The target is a GNAT family N-acetyltransferase from Enterobacterales.

Target sequence: MPVRLATETDAAALIALDSVAQHEPPRAAQIRTWCGQGICYLAEEQGVVMGYGVLHYHFFGCGFIEMLMIGERYRRRGVGQALIAALKSHCRHPKLFTSTNRSNLPMQRLLLNAGFVASGQIDNLDDGDPERVFFIPAR

Starting nanobody, numbered sequentially along the chain: EVQLVESGGGLVQPGRSLTLSCAASGFTLRYGREGWYRQAPGKQRELVAAIIDDGLFYADSVKGRFTISRDNAKNSIYLQMNSLRPEDTALYYCAAGRYHANFKYWGQGTQVTVSS

Every structure and binding outcome described here is computed rather than measured.

Trial 1 is His100Lys in CDR3. The histidine rests against target Met69 and forms backbone-mediated hydrogen bonds with target Arg27 and Ile70. The mutation yields a binder predicted to grip less firmly than the starting design, so His100 stays. The variant cannot be placed reliably on the target, leaving no contacts to explain the loss.

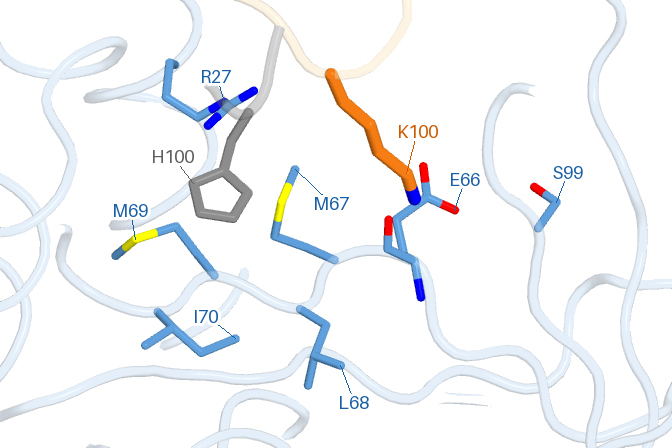
His100Lys laid onto the earlier pose, with the old side chain gray, the new one orange, and target residues including Arg27, Met69 and Ile70 blue. These views use one predicted model apiece and draw its polar contacts as dashes; a bond that most other predictions lack is treated as absent in the text.

Trial 2 is Gly32Tyr in CDR1, where glycine has no lasting target contact. My read of the prediction: probably a gain in affinity, and Tyr32 enters the working design. It lies against target Glu24 and hydrogen-bonds to it. The pose shifts, bringing binder Tyr31 onto target Ser19 and His23 and binder Asp53 onto target Arg75, while some CDR3 packing disappears. The ring and hydroxyl plausibly supply an anchor that glycine cannot.

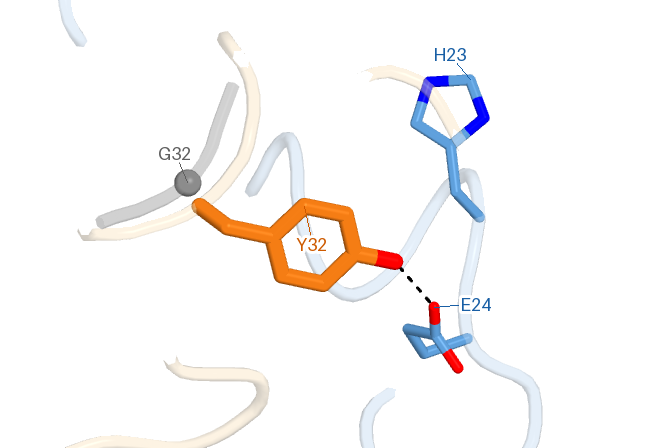
Gly32Tyr beside target His23 and Glu24, with the old binder laid onto the new pose.

Trial 3 is Tyr31Phe, at the CDR1 ring that touches target Ser19 and His23. The model estimates essentially unchanged binding, and Tyr31 stays. Phenylalanine keeps the same contacts, suggesting that the hydroxyl adds little.

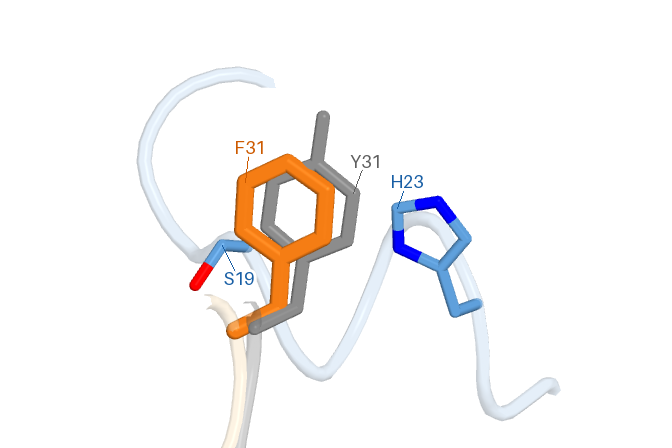
Tyr31Phe with target Ser19 and His23.

Trial 4 is His100Lys again, with the histidine now resting on target Met67. The change increases predicted affinity and is carried forward. Lysine hydrogen-bonds to the backbone of target Glu66, and binder Tyr99 picks up packing against target Met67. The same mutation hurt before Tyr32 arrived, so the shifted pose probably puts a partner within reach of the long, amine-tipped side chain.

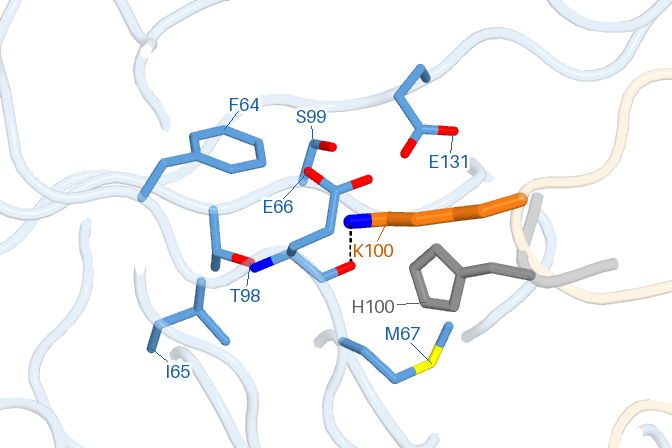
His100Lys among target residues including Glu66, Met67, Ser99 and Glu131.

Trial 5 is Arg33Lys in CDR1, where arginine only grazes target Asn101 and Asn104. The resulting binder is predicted to grip far less firmly than the working design, and Arg33 stays. Lysine gains a hydrogen bond to target Asn101 and a salt bridge to target Asp126, while binder Tyr31 leaves target His23. These contacts hardly explain so large a loss; arginine may help shape the binder's own surface.

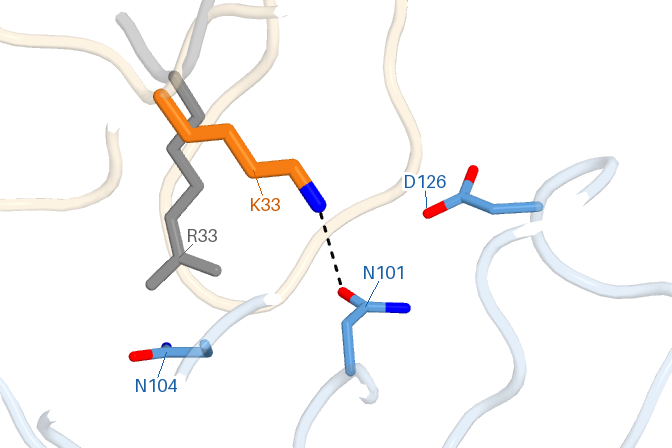
Arg33Lys near target Asn101, Asn104 and Asp126.

Trial 6 pairs Gly55Ser in CDR2 with Arg98Val in CDR3. The glycine brushes target Pro106, while the arginine lies against target Val20 and Glu24, forming a salt bridge with the latter. I read the prediction as a probable affinity gain, and both mutations are kept. Serine settles against the proline, valine keeps the contact with target Val20, and binder Asp54 loses its salt bridge to target Arg76. Snugger packing may outweigh the lost charge pairs, though neither mutation can be credited alone.

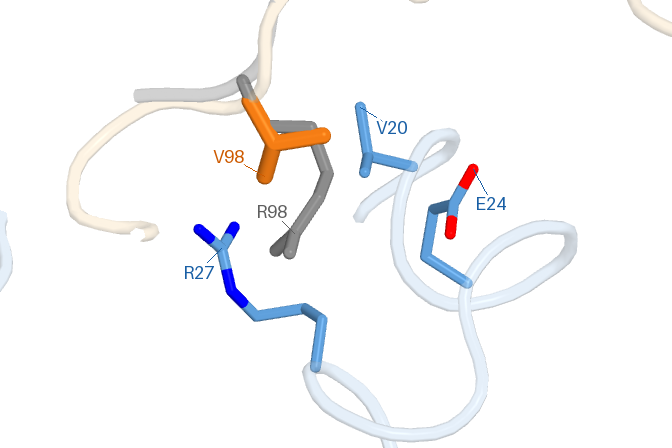
Arg98Val with target Val20, Glu24 and Arg27.

Trial 7 combines Arg30Tyr in CDR1 with Lys100Asn in CDR3. The arginine forms a salt bridge with target Glu72. The lysine now touches target Met67, hydrogen-bonds to target Ser99 and pairs with target Glu131. The model estimates greatly diminished binding, so neither is kept. Tyrosine still contacts and hydrogen-bonds to target Glu72, but asparagine merely skims target Met67. Removing positive charge opposite these glutamates is a likely cause, with each mutation's share unknown.

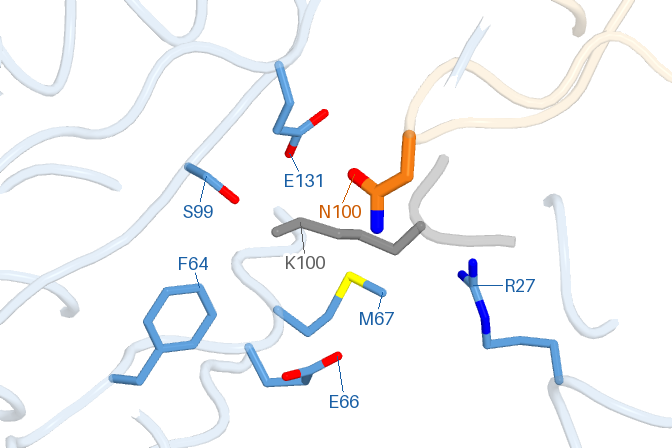
Lys100Asn among target residues including Met67, Ser99 and Glu131.

Trial 8 makes Phe57Tyr in CDR2 and Lys104Pro in CDR3. The phenylalanine sits against target Arg102, Ser103 and Leu105, and the lysine forms a salt bridge with target Asp126. Together the changes decrease predicted affinity and are dropped. Tyrosine trades packing for a hydrogen bond at target Arg102, keeping its other contacts, while proline has no stable partner. The lost salt bridge or proline's constrained backbone could be responsible, but a cost from tyrosine is also possible.

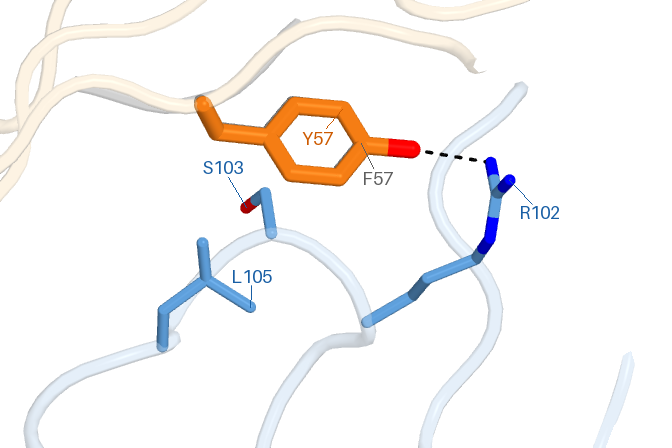
Phe57Tyr beside target Arg102, Ser103 and Leu105.

Trial 9 is Asn102Arg in CDR3, where asparagine just reaches target Leu125. It yields a binder expected to grip about as firmly as the working design, which keeps Asn102. Arginine lies along that leucine and hydrogen-bonds to its backbone. The cost of ordering a long, flexible side chain may cancel the benefit.

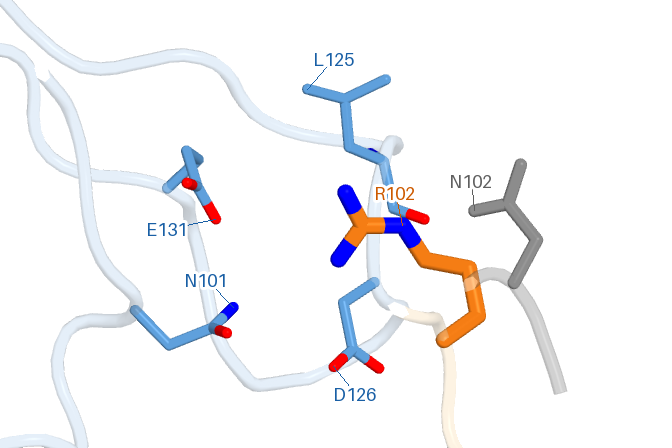
Asn102Arg with target Asn101, Leu125, Asp126 and Glu131.

Trial 10 joins Tyr32Phe and Arg33Lys in CDR1. The tyrosine touches and hydrogen-bonds to target Glu24, and the arginine lightly contacts target Asn101 and Asn104. My read of the prediction: probably a large loss in affinity, so both are discarded. Phenylalanine, lacking the hydroxyl, rests on target His23 instead, and lysine only grazes target Asn101. Contacts appear elsewhere, including from framework Tyr37 and Arg45 to target Asp127. Losing the hydroxyl may matter, but Arg33Lys was already very costly alone.

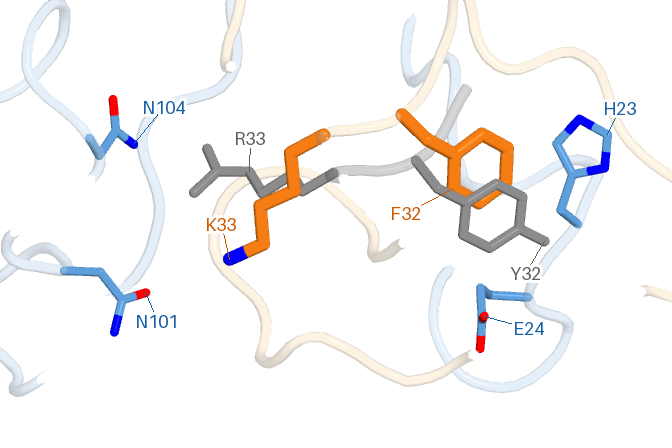
Tyr32Phe and Arg33Lys with target His23, Glu24, Asn101 and Asn104.

Trial 11 makes Tyr32Arg in CDR1 and Tyr105His in CDR3, replacing tyrosines that both hydrogen-bond to target Glu24. The model estimates sharply weaker binding, and the tyrosines stay. Arginine forms a salt bridge with that glutamate but lacks the ring's packing, and histidine makes no persistent contact. A charge pair apparently cannot replace what the tyrosines provide together.

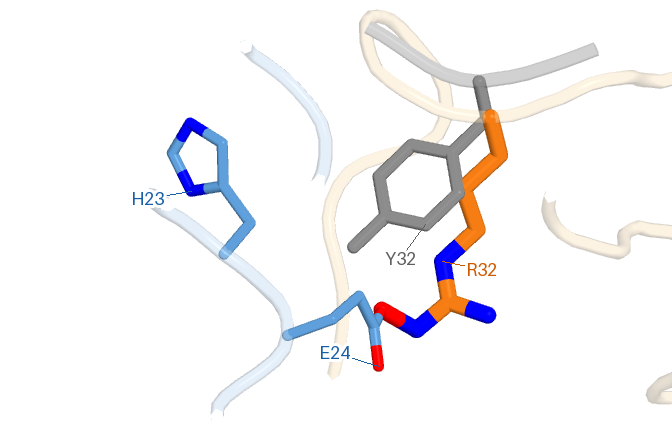
Tyr32Arg beside target His23 and Glu24.

Trial 12 pairs Asp53Glu in CDR2 with Phe103Ala in CDR3. The aspartate lies against target Arg75 in a salt bridge, and the phenylalanine touches target Glu24. The changes increase predicted affinity, and both join the working design. Glutamate preserves the aspartate's contacts, while alanine stays clear of the target. Binder Tyr37 gains packing with target Gly128, and binder Tyr99 and Lys100 gain backbone-mediated hydrogen bonds with target Leu68 and Arg27, respectively. A longer acid, a less bulky CDR3, or both may let the binder seat better.

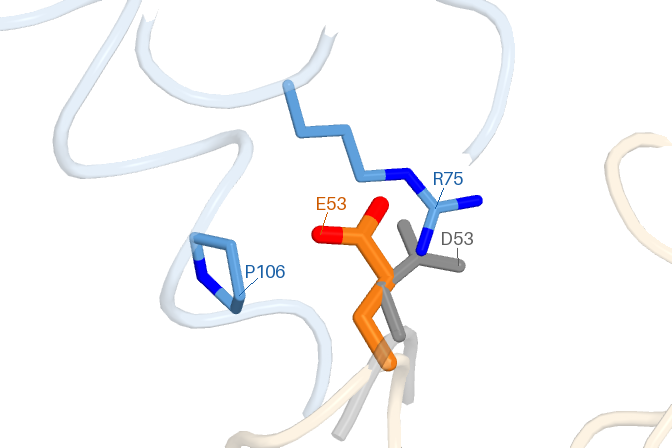
Asp53Glu with target Arg75 and Pro106.

Trial 13 tests Arg33Lys in this new setting, where arginine only brushes target Asn104. The variant is predicted to hold the target far less firmly and is dropped. Lysine forms salt bridges with target Asp126 and Asp129, but the pose shifts: binder Tyr32 leaves target Glu24 for target Asn104, and binder Phe57 loses target Arg102. This again suggests that arginine supports the binding geometry indirectly.

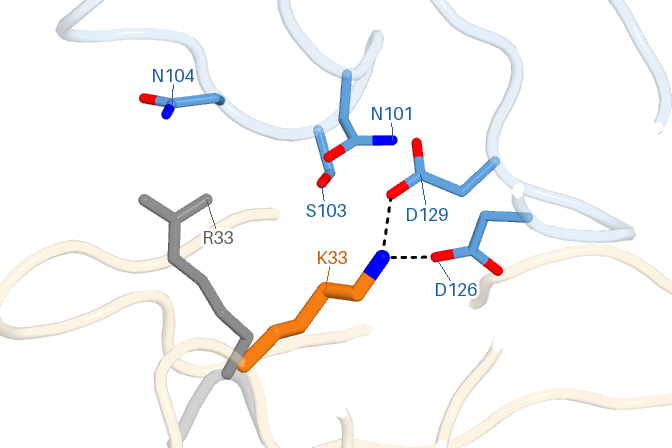
Arg33Lys among target residues including Asn104, Asp126 and Asp129.

Trial 14 is Arg30Lys, at the CDR1 residue that forms a salt bridge with target Glu72. I read the prediction as probably no real difference, and Arg30 stays. Lysine makes no lasting contact, so this salt bridge seems to contribute little.

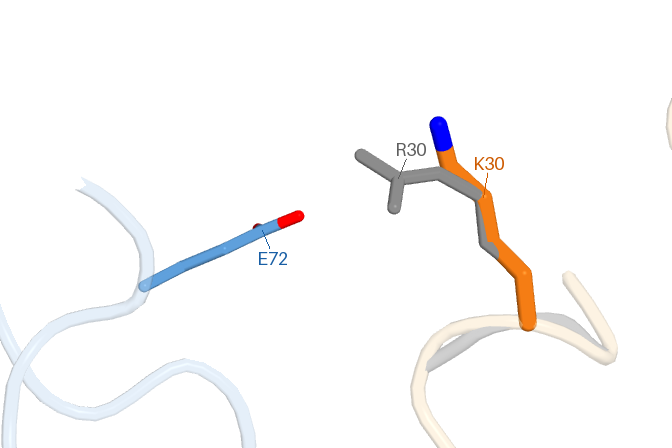
Arg30Lys with target Glu72.

Trial 15 combines Tyr31His in CDR1 with Tyr105Arg in CDR3. The first tyrosine rests on target His23, and the second hydrogen-bonds to target Glu24. The changes leave predicted affinity about the same and are not adopted. Histidine keeps the ring contact, and arginine forms a salt bridge with the glutamate, so each plausibly does its predecessor's job.

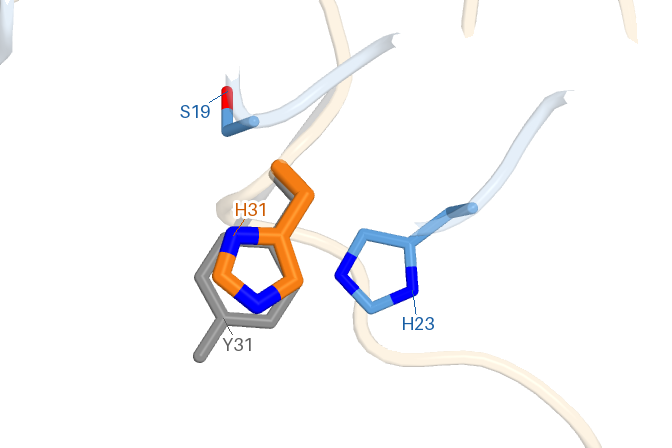
Tyr31His near target Ser19 and His23.

The best design comes from trial 12 and carries Gly32Tyr, Asp53Glu, Gly55Ser, Arg98Val, His100Lys and Phe103Ala. It is predicted to bind far better than the start, with a confidently modelled interface.

Final sequence: EVQLVESGGGLVQPGRSLTLSCAASGFTLRYYREGWYRQAPGKQRELVAAIIEDSLFYADSVKGRFTISRDNAKNSIYLQMNSLRPEDTALYYCAAGVYKANAKYWGQGTQVTVSS

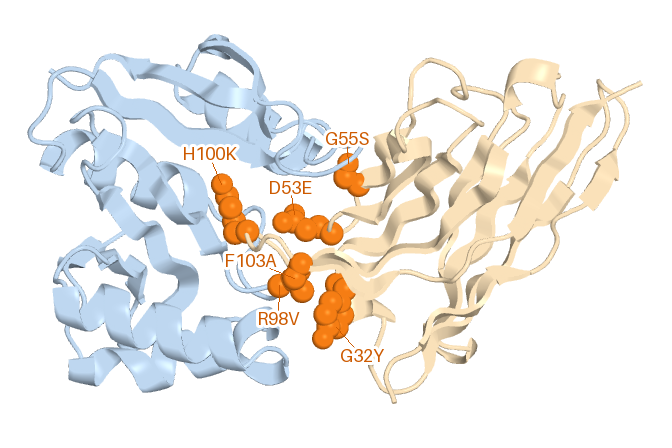
The final complex, with the target pale blue, the binder pale orange and side chains that differ from the start as orange spheres.

Against this target, the predictions favor tyrosine at binder position 32 to engage target Glu24 and, once it is present, lysine at 100 to reach target Ser99 and Glu131. They strongly favor arginine over lysine at 33, despite its faint contacts. Paired mutations give less direct support to binder Glu53 opposite target Arg75, Ser55 against target Pro106, compact Val98 and Ala103, and Lys104 opposite target Asp126. Binder Ile52 and Phe57 supply hydrophobic packing around target Ser103.

The predictions tolerate other rings at binder position 31, lysine at 30 and arginine at 102 or 105. They disfavor replacing both tyrosines at target Glu24, and the combinations that strip positive charge from binder positions 30 and 100 or put proline at 104. An added salt bridge is no guarantee of better predicted binding, particularly when existing packing is lost along the way.